Mutating a helical minibinder against a MarR family regulator

The target is a MarR family winged helix-turn-helix transcriptional regulator from Paraburkholderia. The site is a helical surface that mixes exposed hydrophobic side chains with charged ones.

Target sequence: MTNSTSSARQKAPPHVTGGGAGGNDEFRLNRIPGFLIRRIQQILTAMVFEETDDCEVTPVQVAVMMSVREFPGSDQKRLAEIIAIDQSTIGNVAERLEQRGVLVRKPKPGDRRYKVLELTRAGEKLLDRSEPGVWAAQEKFFACLTNAERVAFFETLQKLVRVNGDHARVAQDLPPVATRVIKRPR

Starting binder, 65 residues: DNETELTIQKMFLVPEATTKGRAKGKTPKEIKEDIGEIIKITRAAFKEGKSIEEMEALARAYLAQ

The predicted pose of the binder on its target:
């Protein structure tokens, strides 16, 4: 992110391409920010699986449960936009969670075309047991960073999401905060 | 931007819970339980309109036990 305006004419330092471990082509791809983002997402997802394995939930299931609790009264379409997953994915996940007795889908009052998602008591308990694993995984992942580096990284990620959100269906306007946690850019 | 600050505070409170738990000889499972309590405490405080400083104080009071 910080260097090279003309990579075609610039010799890469050997260490940058191989980290001294011996020039692997995979390491050269890790010099492109997009591939690093994908690799980091894969690593963190695996660590979340590890930390929530004893709760028998997947990372996307935990994400859906967290969104239902954080945005009460929201329909499935709106929750998908909030957590940036497609409609078929949230539909499949919600159906499986409903089959487990973890959430219920109810017709929206006054408009039966839309369904509101709510956690059951069992769902609240499952989320209480599984959510700490998400944070434990993130603590392990970020342990190599100083506190200042963690803050700078988080703020940079938020900036990129905020500025580029129009390219993904990211919720920009949310209901008043009285009943929910929302993104507040101001 | 209270939501961003709340997330940043969790990024510091979770390592604090881990460090303090290890110093007390807690297992990884017990430490995850403490993390869970901190999440509940901060969420409840946020819904009540408490400041970030108040949320931190409540979480740290829990960890001091």
């Amino acid at each position: 992110m910080t260097n090279s305006t003309s990579s075609a004419r610039q010799k890469a330092p050997p260490h940058v391409t191989g980290g001294g471990a011996g020039g692997n082509d995979e390491f050269r791809l890790n010099r492109i920010p997009g591939f690093l983002i994908r690799r980091i997402q894969q690593i963190l997802t695996a660590m979340v699986f590890e930390e929530t394995d004893d709760c028998e939930v997947t990372p996307v299931q935990v994400a859906v449960m967290m969104s239902v609790r954080e945005f009460p009264g929201s329909d499935q379409k709106r929750l998908a936009e909030i957590i940036a997953i497609d409609q078929s994915t949230i539909g499949n996940v919600a159906e499986r969670l409903e089959q487990r007795g973890v959430l219920v889908r109810k017709p929206k009052p006054g408009d039966r075309r839309y369904k509101v998602l709510e956690l059951t008591r069992a769902g609240e308990k499952l989320l209480d047991r599984s959510e700490p694993g998400v944070w434990a995984a993130q603590e392990k992942f970020f342990a190599c960073l100083t506190n200042a580096e963690r803050v700078a990284f988080f703020e940079t990620l938020q900036k990129l999401v905020r500025v580029n959100g129009d390219h993904a269906r990211v919720a920009q306007d949310l209901p008043p905060v009285a009943t929910r946690v929302i993104k507040r850019p101001r | 931007d209270n939501e961003t600050e709340l997330t940043i505070q969790k990024m510091f409170l979770v390592p604090e819970a881990t460090t303090k738990g290890r110093a007390k000889g807690k297992t990884p499972k017990e430490i995850k339980e403490d993390i869970g309590e901190i999440i509940k405490i901060t969420r409840a405080a946020f819904k009540e309109g408490k400041s970030i400083e108040e949320m931190e104080a409540l979480a740290r009071a829990y960890l001091a036990q």

Binder helix 1 runs across target W135, E139 and F154, while helix 2 lies over target P132, W135 and A136 and offers basic side chains to nearby acids. All structures and binding outcomes here are computed, not measured. Each variant is compared with the parent sequence, meaning the best design so far.

1. Looking at I39→W, the predicted binding verdict is strongly unfavorable. In helix 2, I39 rests against target E131 and W135, and with tryptophan there the binder has no reliable placement. The indole is probably too bulky for this spot.

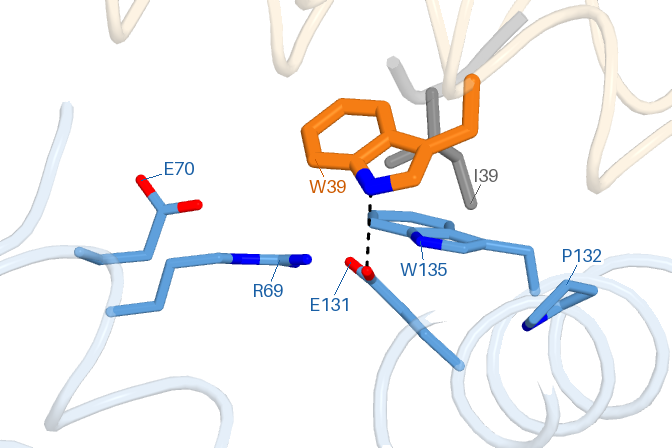
I39→W near target E131, P132 and W135, with the old side chain gray, the new one orange and target residues blue. The close-ups each come from a single predicted structure, whose polar contacts are dashed; the text counts only contacts that most of the models share.

2. The I8→L change is predicted to be neutral for binding. This helix 1 residue keeps its contact with target F154 and also reaches V151. Either aliphatic shape seems to suit that hydrophobic patch, and I8 stays.

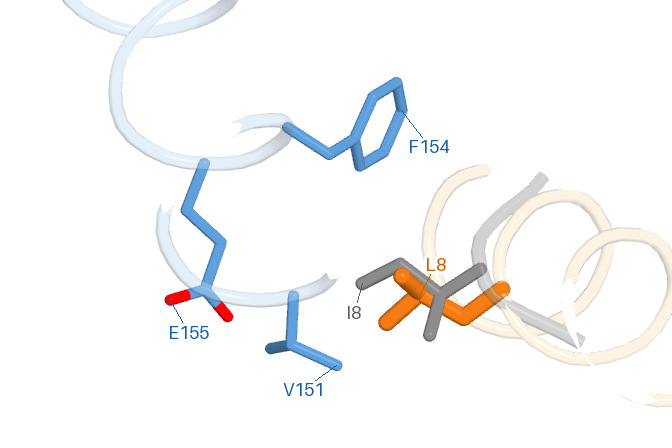
I8→L beside target V151, F154 and E155.

3. Computationally, the binder carrying E3→D + I39→T binds far less well than the parent sequence, and its position becomes uncertain. E3 had no stable target contact, whereas I39 leaned on target W135. I suspect the smaller, polar threonine, though the pair cannot be separated.

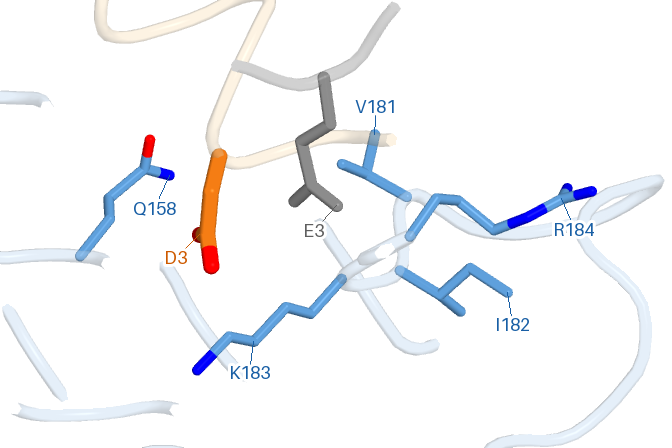
E3→D laid onto the parent's pose, with target Q158 and V181 through R184.

4. For I39→L + I52→L, the predicted verdict is strongly favorable, and this becomes the parent sequence. L39 keeps target E131 and W135 and adds P132, while position 52, in helix 3, stays off the interface. Elsewhere, binder T18 gains a hydrogen bond to target E139, although binder I35 loses target A136 and binder R43 loses its salt bridge to target E70. Leucine's branching, one carbon farther out, may fit better, but L52 could contribute indirectly.

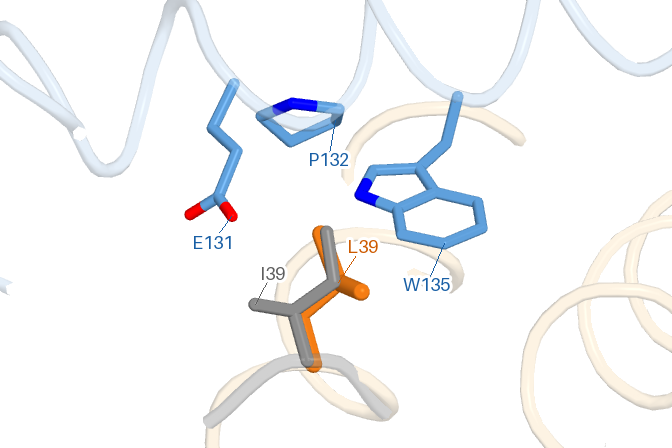
I39→L against target E131, P132 and W135.

5. The L39→I + R43→E change is predicted to hurt binding. Isoleucine now touches only target W135. In helix 2, R43 had a salt bridge to target E131, and glutamate puts a like charge there instead. Both losses plausibly outweigh the relief of removing a positive charge near target R69.

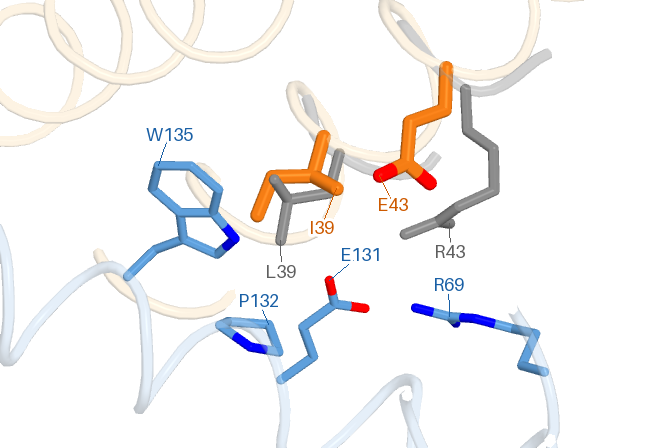
L39→I + R43→E among target R69, E131, P132 and W135.

6. In the model, the binder carrying I35→E + K40→R fares much worse than the parent sequence, with no dependable pose. Both sit in helix 2, where I35 covered target P132 and K40 paired with target D128. Arginine preserves the charge, so a carboxylate on a nonpolar contact is the likelier problem.

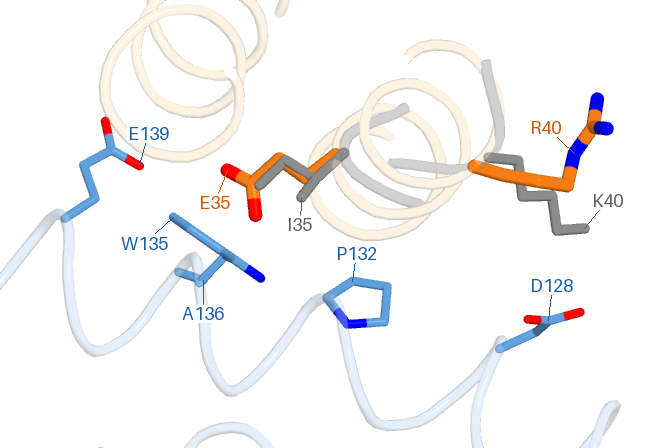
I35→E + K40→R laid onto the parent's pose, with target D128, P132, W135 and A136.

7. With T7→V + F12→W, the computed verdict is strongly unfavorable. In helix 1, position 7 leaves target F154 and only grazes W135, while W12 keeps target V151 but loses N147. The binder shifts, and its T4 lets go of target F154 and Q158. Either mutation might have displaced the helix.

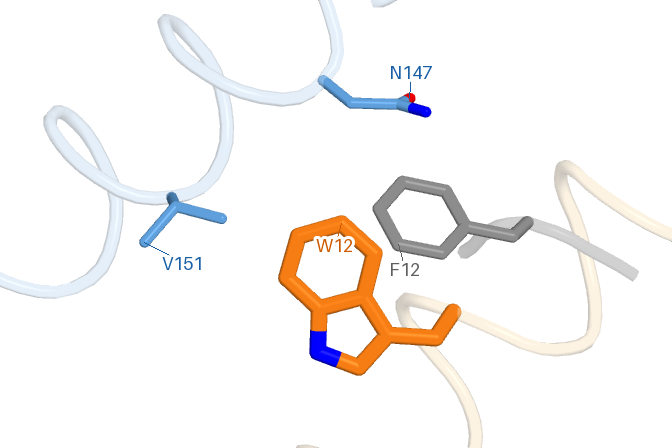
F12→W beside target N147 and V151.

8. The E3→T + R43→T change is expected to hurt binding badly. Threonine at 3 removes a like-charge approach to target E70, which ought to be harmless. Threonine at 43, however, gives up the salt bridge to target E131 and the packing on R69, probably the costlier half.

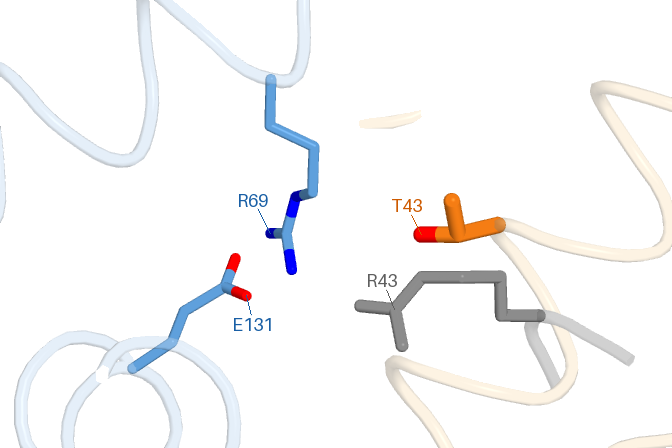
R43→T near target R69 and E131.

9. Computationally, the binder carrying E5→R + M55→I binds better than the parent sequence and replaces it. Neither position, in helices 1 and 3 respectively, holds a steady contact with the target before or after, so the contacts do not explain the gain.

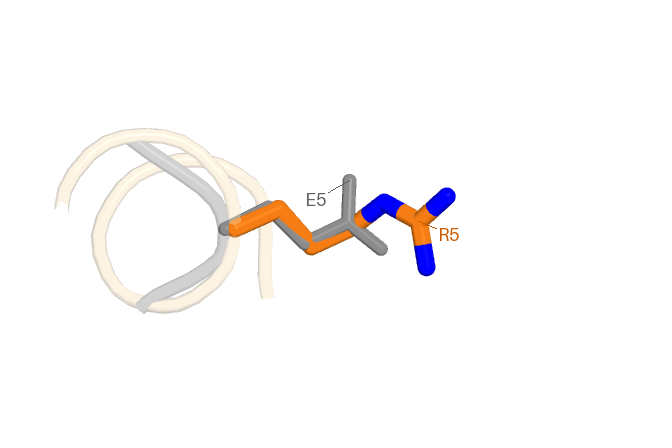
E5→R, with no target residue close enough to draw.

10. Looking at P15→K, the predicted verdict is favorable, and the mutation is carried forward. Lysine keeps the contact with target E139 and adds a hydrogen bond to N147, despite approaching the like charge of R150. Binder I35 regains target A136, while binder M11 loses target F154 and binder T18 loses its hydrogen bond. The gain may come from the new polar contact or from relieving helix 1 of a proline.

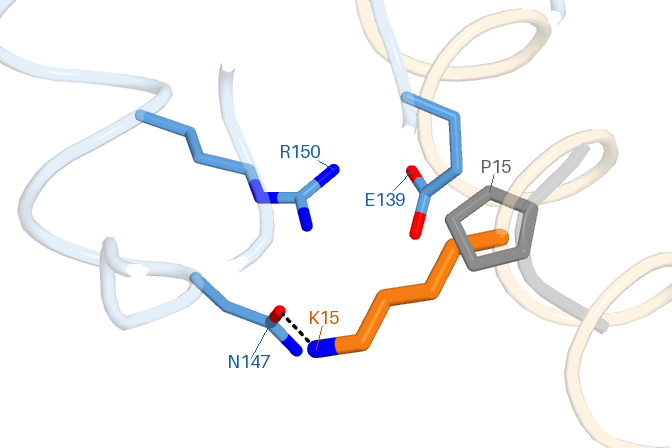
P15→K among target E139, N147 and R150.

11. The I35→V + L39→R change is predicted to hurt binding severely. V35 keeps target P132 but trades A136 for W135. R39 forms a salt bridge with target E131 and still touches W135, yet loses P132. Apparently an ion pair cannot compensate for disturbing this aliphatic packing.

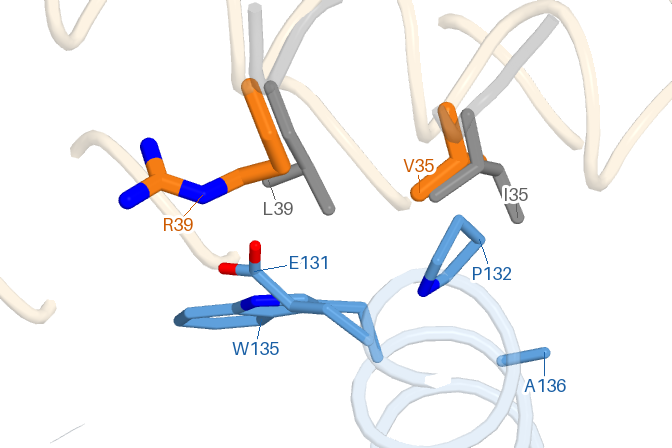
I35→V + L39→R against target E131, P132, W135 and A136.

12. As modelled, the binder carrying M11→L + R43→Y binds less well than the parent sequence. In helix 1, position 11 moves from target R150 to W135 and F142. Tyrosine at 43 merely brushes target E70, abandoning arginine's salt bridges to D128 and E131. Those are the obvious loss, though leucine may share the blame.

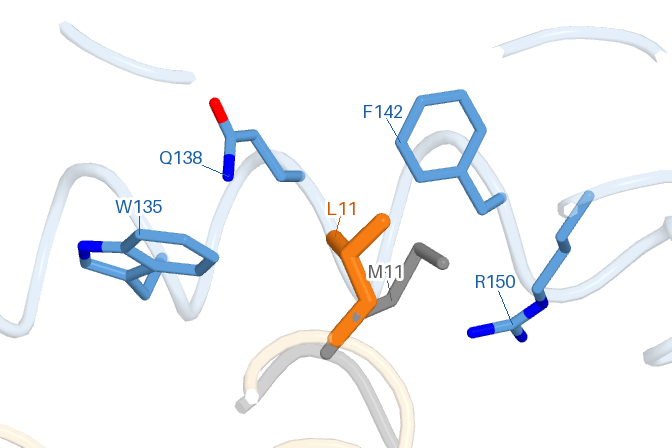
M11→L among target W135, Q138, F142 and R150.

13. For K10→Y + K32→P, the predicted verdict is strongly unfavorable. Y10, in helix 1, lies on target W135 as the lysine did. K32 made a salt bridge and a backbone hydrogen bond with target E51 and touched A136, whereas proline hardly reaches even P132. It may also distort helix 2.

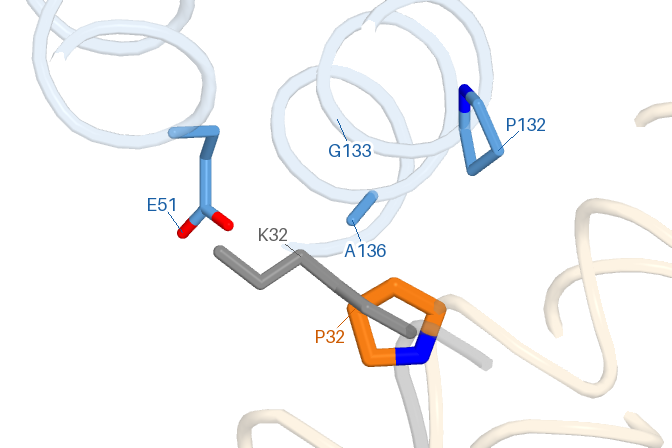
K32→P near target E51, P132, G133 and A136.

14. The T4→A + I8→M change is computed to be neutral for binding, so the parent sequence stands. Alanine loses the hydrogen bond to target Q158 and most of the contact with F154, while M8 covers target V151 and F154 as isoleucine did. Either that bond matters little, or new packing by binder F12 and K32 offsets it.

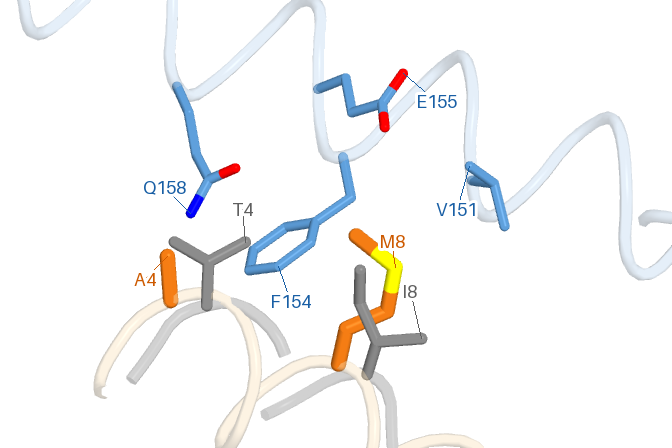
T4→A + I8→M beside target V151, F154, E155 and Q158.

15. Computationally, the binder carrying M11→L + K32→L compares unfavorably with the parent sequence. L11 again swaps target R150 for W135 and F142. L32 settles on target P132 but cannot make lysine's polar bonds to E51. That loss is a plausible cause, although L11 has never been tested alone.

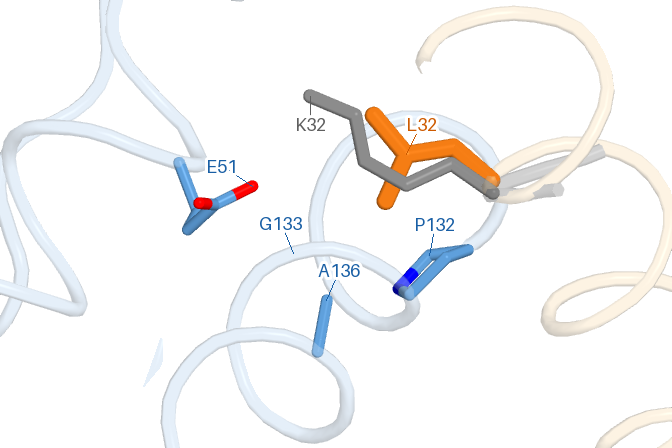
K32→L near target E51, P132, G133 and A136.

16. With K15→Y + R43→Q, the predicted verdict is strongly unfavorable. Tyrosine stays on target E139 but drops the hydrogen bond to N147, and glutamine only skims target R69, with no salt bridges. Removing both positive charges from this largely acidic surface may explain the fall.

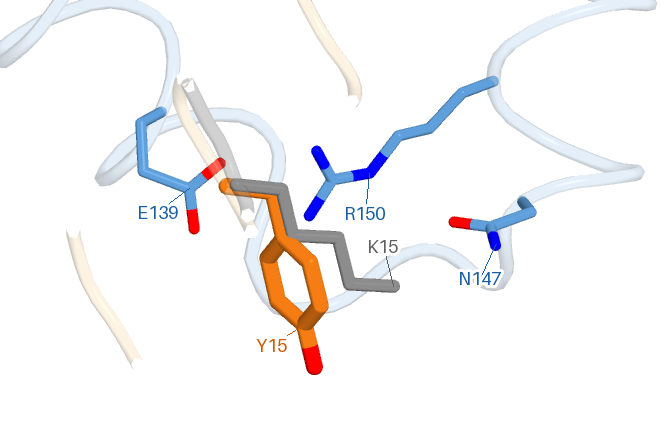
K15→Y among target E139, N147 and R150.

17. The K20→T + T42→V change is predicted to leave binding about the same. These positions, in helices 1 and 2, have no lasting target contact in either form, which fits the result. Neither mutation is kept.

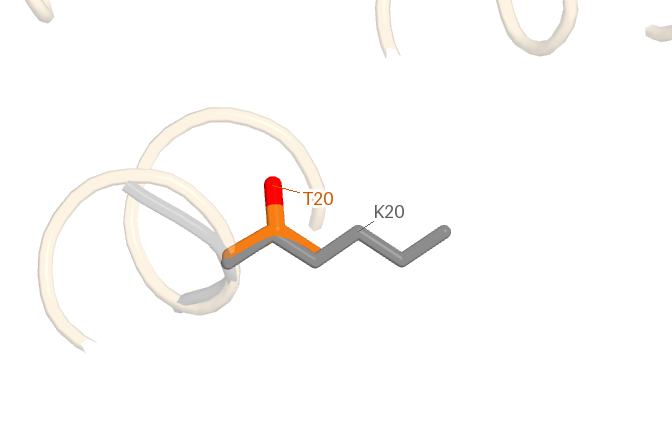
K20→T, with no target residue close enough to draw.

18. In the model, the binder carrying E3→I binds comparably to the parent sequence, which is retained. Isoleucine removes the like charge near target E70 and makes no steady contact of its own. This tolerance suggests that positions 39 and 43 drove the losses in variants 3 and 8.

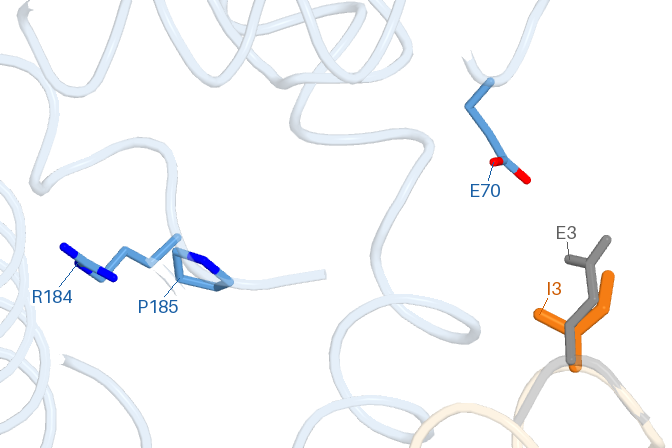
E3→I near target E70, R184 and P185.

The best design overall is variant 10, carrying E5→R + P15→K + I39→L + I52→L + M55→I. Its interface is confidently predicted, and its computed binding is far better than that of the starting binder.

Final sequence: DNETRLTIQKMFLVKEATTKGRAKGKTPKEIKEDIGEILKITRAAFKEGKSLEEIEALARAYLAQ

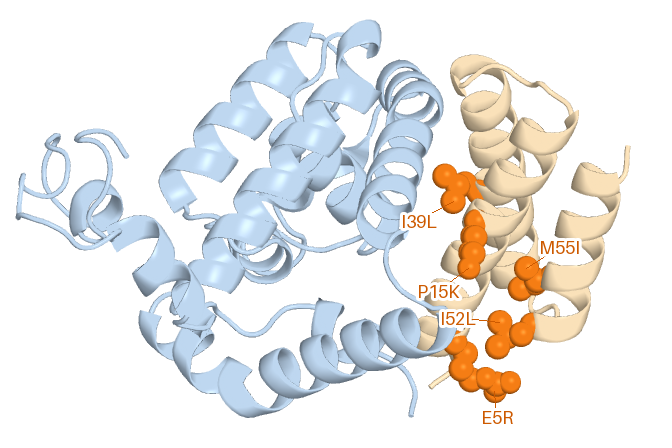
The final complex, with the target pale blue, the binder pale orange and the side chains that differ from the start as orange spheres.

For this target, the predictions favor a medium-sized aliphatic center on binder helix 2, with I35 and L39 over target P132, W135 and A136. Basic residues flank it, K32 reaching target E51 and R43 reaching target D128 and E131. On helix 1, they favor lysine over proline at 15, beside target E139 and N147, and accept isoleucine, leucine or methionine at 8, over target V151 and F154. Binder T7, M11 and F12 are best left alone on present evidence, while positions 3, 4, 20 and 42 look tolerant.

The predictions argue against bulky, polar or charged residues at 39, an acid at 35, and giving up the positive charge at 32 or 43. Most of those warnings come from paired mutations, so they remain inferences. Only the penalty for tryptophan at 39 and the gain from lysine at 15 were seen in isolation.